The target was a bacterial VapC family toxin from a type II toxin-antitoxin system: MSSRLLLDTHVALWWFSANPRLNAESLEEIAQSECWLSAASVWEVAIKFKLGKLPITPTAFLVAANVGGFRLLNITPSHTIATADLPVFHSDPFDRLLLAQAKLEKLTLITADNTLLAYGKNVRCL

The starting binder was a nanobody (VHH): EVQLVESGGGVVQPGGSLRLSCVASRININAYGMAWYRQTPGNQRDWLATILGRGISTYADSVKGRFTVSRDNAKNTVYLQMNSLRPEDTALYYCRDIEDRYWGQGTLVTVSS

The two are predicted to dock like this:
Amino acid sequence: MSSRLLLDTHVALWWFSANPRLNAESLEEIAQSECWLSAASVWEVAIKFKLGKLPITPTAFLVAANVGGFRLLNITPSHTIATADLPVFHSDPFDRLLLAQAKLEKLTLITADNTLLAYGKNVRCL
Amino acid sequence: EVQLVESGGGVVQPGGSLRLSCVASRININAYGMAWYRQTPGNQRDWLATILGRGISTYADSVKGRFTVSRDNAKNTVYLQMNSLRPEDTALYYCRDIEDRYWGQGTLVTVSS
């Protein structure tokens, strides 16, 4: 096994839609890695779907993850508590939760947002 | 420039069927998730169905079981098969990519006796 990855919501959507923002190297790495998707991402999709910002239901997003062989990561109180220890570089609650989960679960967070790199070496930007 | 062109709309009786097409130019639809919407005058566009680049489809409850989204990558086309049509399905139907970058002009569907 090469890597244990936590994909943020947008990177997961890019994978499920075969978006060309994922270059050949990124596609191969994700395909060969142990990939995780957080319940926080499912929740973010639910919000964006309800607001009309994303035309995919949270159920279909979860089905796509399951078909793609992704492991599902529940949100625990330890994860939510750990968000309080994050430096105030970023205010988006979904990103902060993913950062905390990646740290506690020893996953590499794969994100499209390069501002998250400030949180440490367990964050990689595409 | 990228264009999405919807077609296949028309007048049909209740219980009838229509197949809508959305032909894309200058993008490969297999590299995008694509969605269908409809709009009646004075209302927001309602989401109906989405097909992802990897083939997963999802539907609004109002059309589930009656509408089917599909794609033909060789023709760079997304379809919406609409069965068991009802008068409330009367609307202007649009396709778009799921990242909301490209919209079509729409095709009118009228369901009446």

The site of interest on the target combined helices and loops. The helices supplied a largely hydrophobic set of residues: His10, Leu13, Trp14, Phe16, Ser17, Phe49, Ala60, Val63 and Ala64. The loops supplied Ala18 to Pro20 and Lys53 to Thr57. Residues are numbered sequentially along each chain, not by an antibody scheme.

All structures and binding effects described here were computed, not measured. Each step edited the best design so far, called the parent. At the outset, the nanobody could not be placed on the target with confidence.

The first step, L52D in CDR2, made predicted binding weaker. Neither version had a reliable pose, so no contact could explain the result. The edit exchanged a hydrophobic side chain for a charged one that is costly to bury, but whether burial mattered here was unknown. Leu52 stayed.

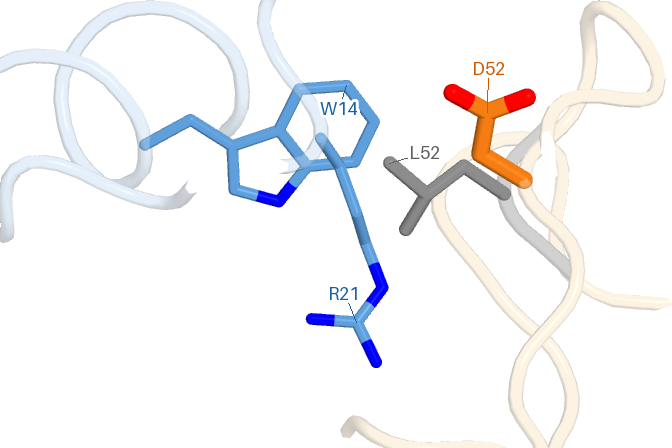
L52D with the old binder laid onto the new pose, showing the old side chain in gray, the new one in orange, and target Trp14 and Arg21 in blue. The close-ups each come from a single predicted structure, whose polar contacts are dashed; a bond that most other predictions lack is treated as absent in the text.

E99V, in CDR3, came out behind in the prediction. This exchange ran the other way, from a flexible acid to a short, branched hydrophobe. The binder's position remained uncertain, leaving no structural explanation, and the starting design was still the parent.

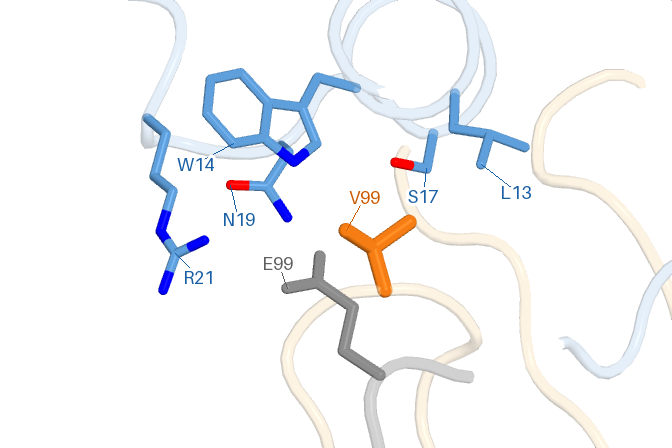
E99V, shown with target Leu13, Trp14, Ser17, Asn19 and Arg21.

R101Y, also in CDR3, was predicted to impair binding. An aromatic ring took the place of a long, positively charged side chain, again with no trustworthy contacts before or after. The edit was dropped.

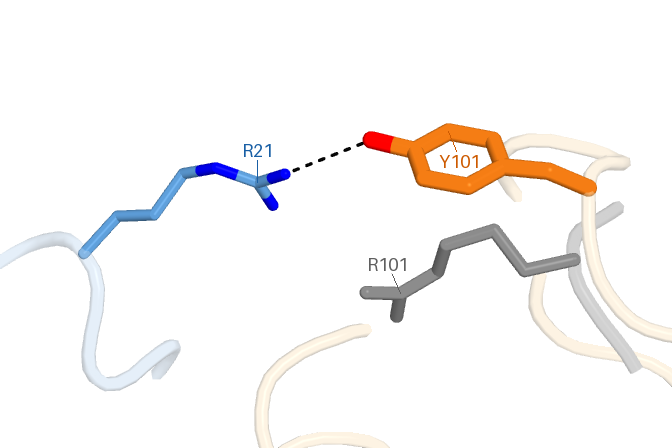
R101Y, shown with target Arg21.

With G33H in CDR1, predicted binding was far stronger. The complex now had a well-defined pose, in which binder His33 hydrogen-bonded to the backbone of target Leu13 and packed against target Leu13, Phe16 and Ser17.

Glycine has no side chain to offer a neighbouring helix. Histidine has a flat ring that can lie against nonpolar atoms, along with ring nitrogens that can form hydrogen bonds. That combination probably gave the nanobody an anchor, and replacing glycine may also have steadied its backbone. This variant became the parent.

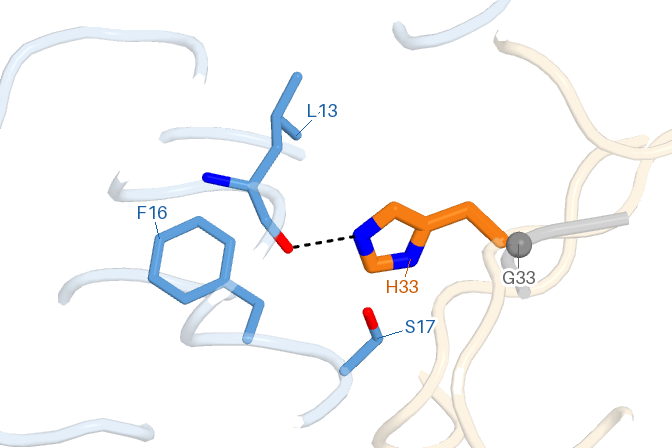
G33H beside target Leu13, Phe16 and Ser17.

The next step, H33Y + R54M, came out far behind in the prediction. Binder Tyr33 kept the hydrogen bond to the target Leu13 backbone and the packing on Leu13 and Ser17, but touched target Ile56 instead of Phe16. In CDR2, Arg54 had hydrogen-bonded to the backbone of target Trp15 and Phe16 while resting against Phe16. Met54 lay against target Phe16 and Val67 without those bonds.

Elsewhere, binder Tyr37 lost target Pro55, while binder Leu52 reached target Ala60 and binder Glu99 formed a salt bridge with target Arg21. New contacts thus did not guarantee a better design. The larger ring may have shifted the binder, or the lost hydrogen bonds may have mattered, but the paired edits could not separate these causes. Neither was kept.

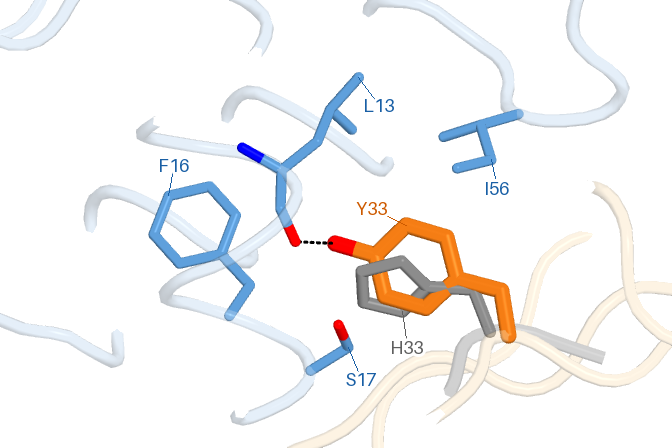
H33Y with target Leu13, Phe16, Ser17 and Ile56.

The CDR2 variant T50V was expected to be a far weaker binder. Binder Thr50 had made a hydrogen bond to the backbone of target Pro55, and with valine the pose was no longer dependable. The two side chains are nearly the same shape, with a methyl in valine where threonine has a hydroxyl. The likeliest reading was that the hydroxyl helped fix the binder to this target loop, and that a methyl left the backbone without a partner. Thr50 was retained.

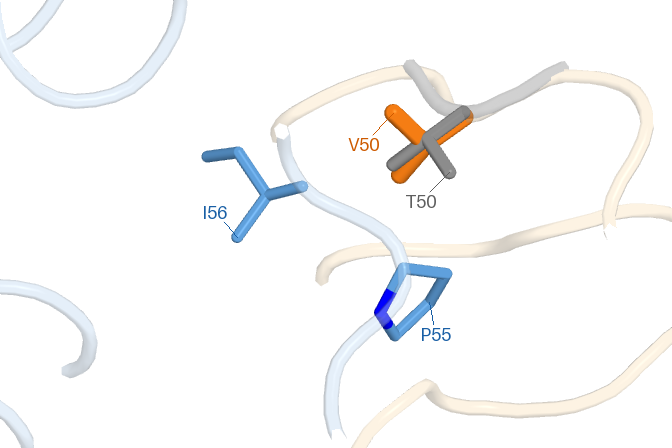
T50V near target Pro55 and Ile56.

A31N, in CDR1, was predicted to improve binding. The binder's backbone at this position kept its hydrogen bond to target Ser17, and the longer asparagine added packing against target Ala18. CDR2 adjusted too: Arg54 moved its packing and a hydrogen bond from target Phe16 to Ser17, and binder Ile56 moved from target Ala64 to Ala60. A modest polar side chain plausibly suited this junction of helix and loop, although the shifts in CDR2 may have contributed. Asn31 was carried forward.

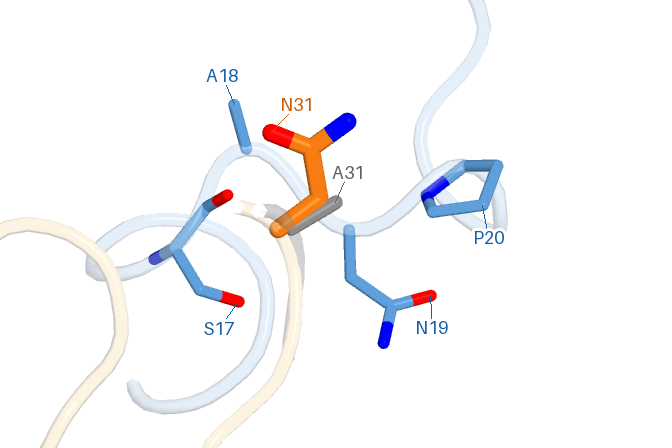
A31N alongside target Ser17, Ala18, Asn19 and Pro20.

N30D + E99W was far inferior by the score. In the parent, Asn30 of CDR1 only grazed target Ser17, while Glu99 of CDR3 hydrogen-bonded to target Trp14. The variant could not be placed reliably. A bulky indole might have crowded the target helix, or the new charge in CDR1 might have been unwelcome, and this step alone could not decide between them. Both edits were discarded.

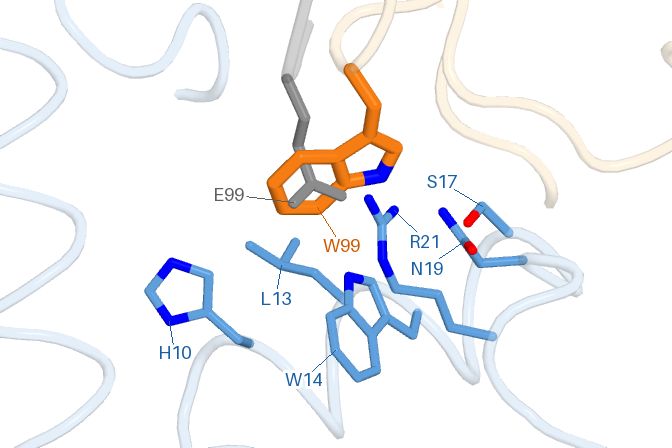
E99W with target His10, Leu13, Trp14, Ser17, Asn19 and Arg21.

I98V, in CDR3, came out ahead in the prediction. Binder Val98 packed against target Leu54, Pro55 and Ile56, just as isoleucine had. The only other change was that binder Arg54 lost its hydrogen bond and packing with target Ser17, so the contacts did not explain the gain. Perhaps a side chain shorter by one carbon fitted this hydrophobic loop more comfortably. The parent now carried Val98.

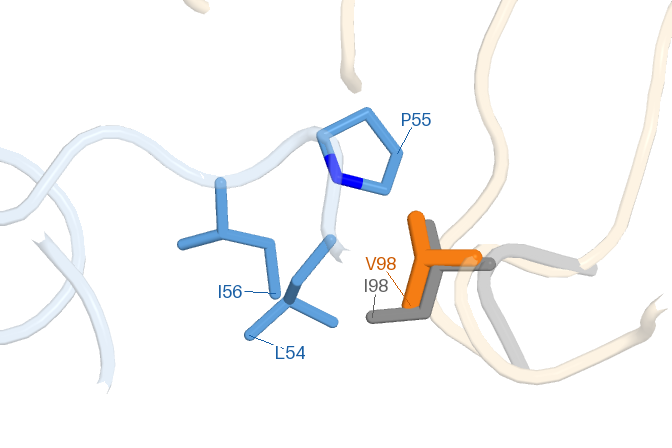
I98V against target Leu54, Pro55 and Ile56.

The same substitution in CDR1, I29V, left predicted binding about the same. Neither side chain made lasting contact with the target. A few contacts appeared elsewhere: binder Asn31 hydrogen-bonded to the target Ser17 backbone, His33 touched target Ile56, and Leu52 touched target Ala60. They brought no clear advantage, and the parent kept Ile29.

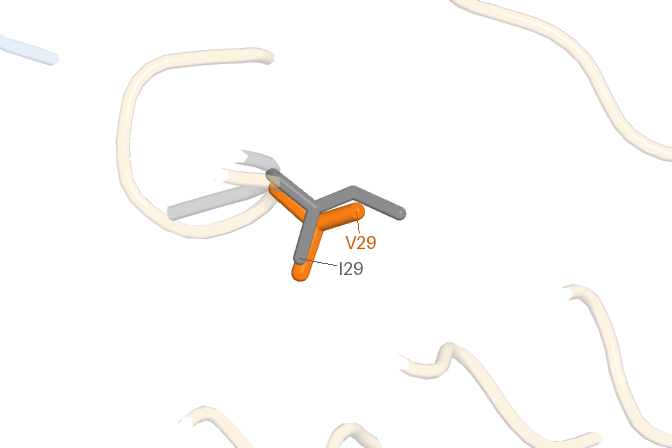
I29V, with no target residue close enough to be drawn.

T58S + E99M was superior by the score. In CDR2, Ser58 only brushed target Thr57 and Ala60, as threonine had. The larger change in contacts was in CDR3, where Glu99 had hydrogen-bonded to target His10 and Trp14, and Met99 instead packed against His10, Leu13 and Trp14. Binder His33 exchanged target Phe16 for target Ile56, Leu52 gained target Ala60, Arg54 regained its bond to the target Ser17 backbone, and Val98 lost target Leu54.

Methionine is unbranched and flexible, so it can mould itself to aromatic and aliphatic neighbours without the cost of burying a charge. That could explain why it fared differently from the short valine and the bulky tryptophan, though those were tried in other parents. Its effect was not isolated from that of Ser58, and both edits went forward.

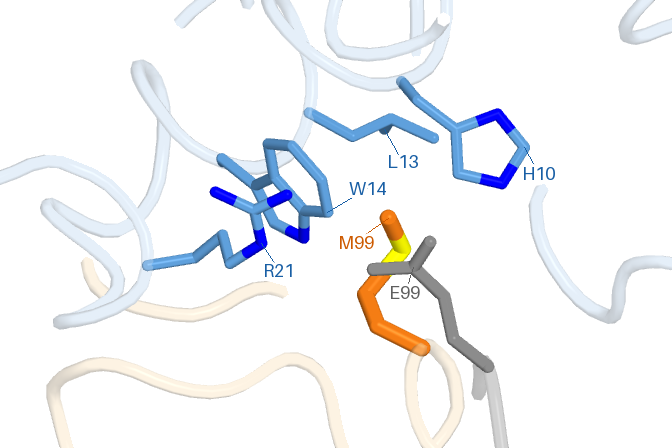
E99M with target His10, Leu13, Trp14 and Arg21.

After A35F + S58T, predicted binding was far weaker. Binder Ala35, in CDR1, had sat against target Pro55, while Ser58 had made only glancing contact with target Thr57 and Ala60. The variant had no convincing pose. Since threonine at position 58 had been compatible with earlier well-defined complexes, suspicion fell on the phenyl ring, which may not have fitted where a methyl already reached the target. A35F was not tested alone, however. The parent was unchanged.

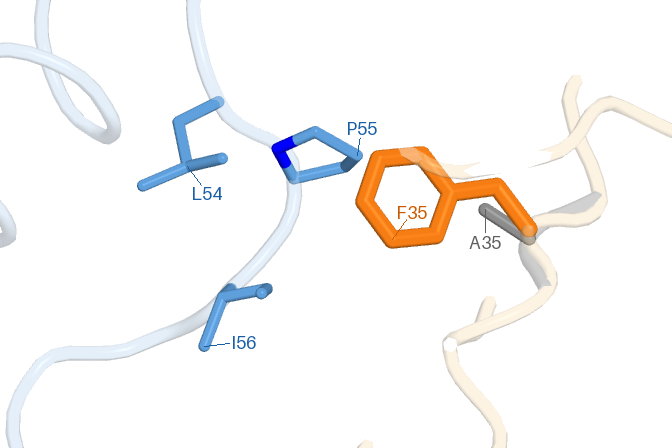
A35F, with the variant laid onto the earlier design's pose beside target Leu54, Pro55 and Ile56.

N30D on its own came out about level in the prediction. Binder Asp30 skimmed target Ser17 as asparagine had, while Asn31 gained a hydrogen bond to that serine's backbone and His33 lost target Ile56. A negative charge therefore seemed tolerable at this edge of the interface. That pointed to Trp99 as the likelier problem in N30D + E99W, with the caution that the parent had since changed. The edit was not adopted.

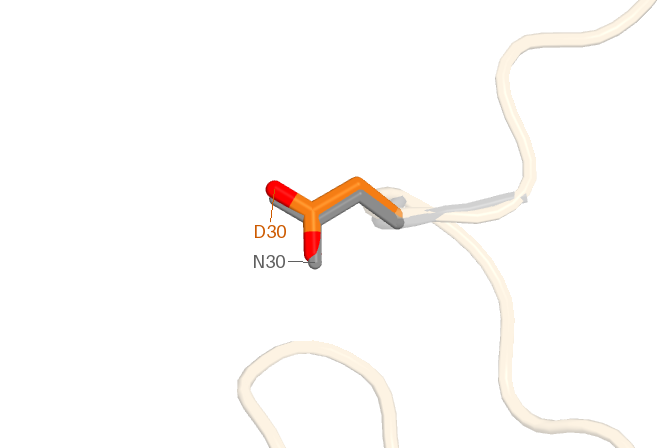
N30D, with no target residue near enough to be shown.

Y32M, in CDR1, was predicted to impair binding severely. Binder Tyr32 had packed on target Pro20, whereas Met32 lost that contact and scarcely reached target Ser17. Binder His33 also lost its packing on target Leu13, and Arg54 let go of target Ser17. New contacts from His33 to target Phe16 and from binder Ile56 to target Ala64 did not compensate.

Aromatic rings stack well against proline, and a flexible methionine offers no comparable flat face. The tyrosine may also have helped hold its neighbour His33 in position. It stayed in the parent.

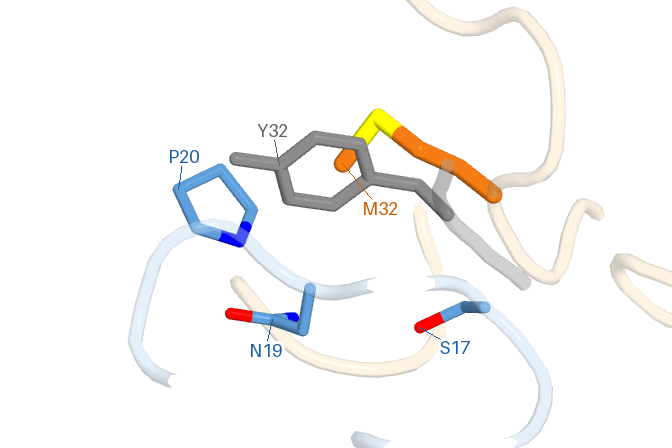
Y32M near target Ser17, Asn19 and Pro20.

R54L, in CDR2, made little difference to predicted binding. Binder Arg54 had hydrogen-bonded to the target Ser17 backbone and packed on Ser17 and Ala18, whereas the leucine settled against target Phe16 and Ala64. Binder Asn31 picked up a bond to the Ser17 backbone, His33 traded target Ile56 for Phe16, and binder Ile56 gained target Ala64. These gains may have roughly balanced the loss of arginine's contacts. The parent kept Arg54.

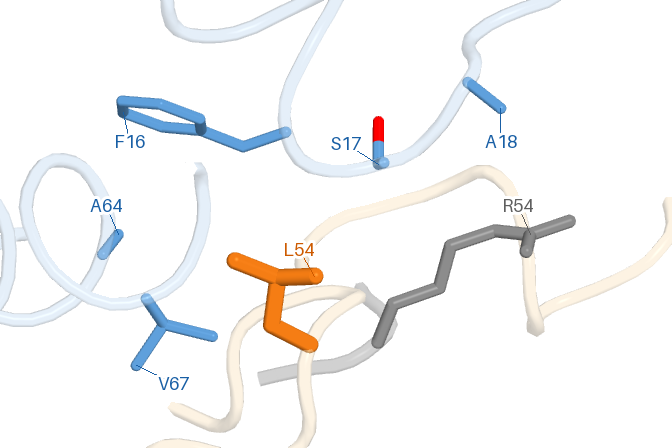
R54L with target Phe16, Ser17, Ala18, Ala64 and Val67.

R54T was about equal to the parent by the score. Binder Thr54 gave up arginine's contacts with target Ser17 and Ala18 and touched only target Phe16. Meanwhile, binder Asn31 hydrogen-bonded to the backbone of both Ser17 and Ala18, and His33 again moved from target Ile56 to Phe16. Charged, hydrophobic and small polar side chains had now performed similarly at position 54. This suggested that Tyr33 had been the main liability in H33Y + R54M, although methionine was never tried there alone. Arg54 remained.

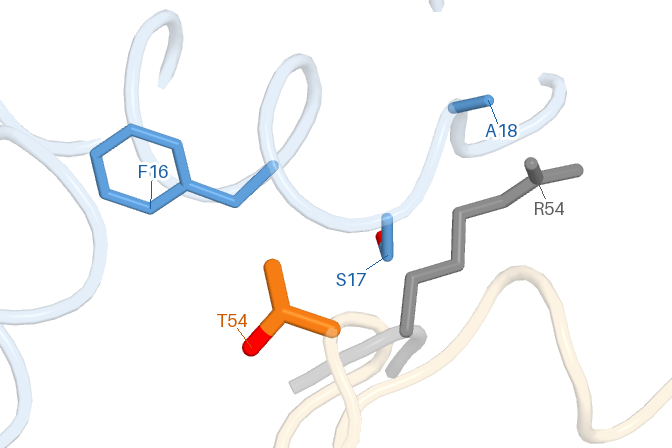
R54T beside target Phe16, Ser17 and Ala18.

The best design overall carried A31N + G33H + T58S + I98V + E99M. It had a confidently modelled interface and was expected to be a far stronger binder than the starting nanobody.

Its sequence was: EVQLVESGGGVVQPGGSLRLSCVASRININNYHMAWYRQTPGNQRDWLATILGRGISSYADSVKGRFTVSRDNAKNTVYLQMNSLRPEDTALYYCRDVMDRYWGQGTLVTVSS

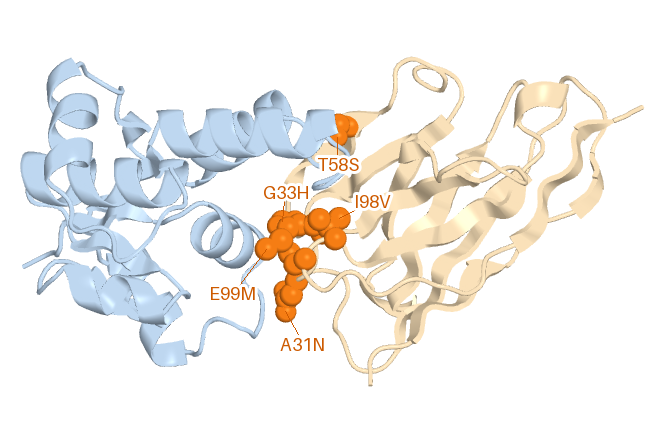
The whole final complex, with the target in pale blue, the binder in pale orange, and the side chains that differ from the start as orange spheres.

Taken together, the predictions favored a binder that held two parts of the target at once. Along the target stretch from His10 to Pro20, they favored a compact, hydrogen-bonding histidine at binder position 33, an aromatic ring at 32 against target Pro20, and asparagine at 31 beside target Ser17 and Ala18. A flexible hydrophobe at binder position 99 appeared to suit target His10, Leu13 and Trp14, although methionine was only assessed together with Ser58.

Around target Pro55 and Ile56, the predictions favored a hydroxyl at binder position 50 to meet the backbone, a compact hydrophobe at 98, and probably a small residue at 35. The binder's framework residues Tyr37 and Trp47 also enclosed target Pro55, and its Leu52 and Ile56 covered the surface around target Ala60. Binder positions 29, 30 and 54 tolerated the single edits tried.

The changes to avoid, by these predictions, were removing the hydroxyl at binder position 50 or the ring at 32 and, on the less direct evidence of paired edits, introducing large aromatic side chains at 33, 35 or 99. Asp52, Val99 and Tyr101 were also disfavored, though only in a binder that had no settled pose.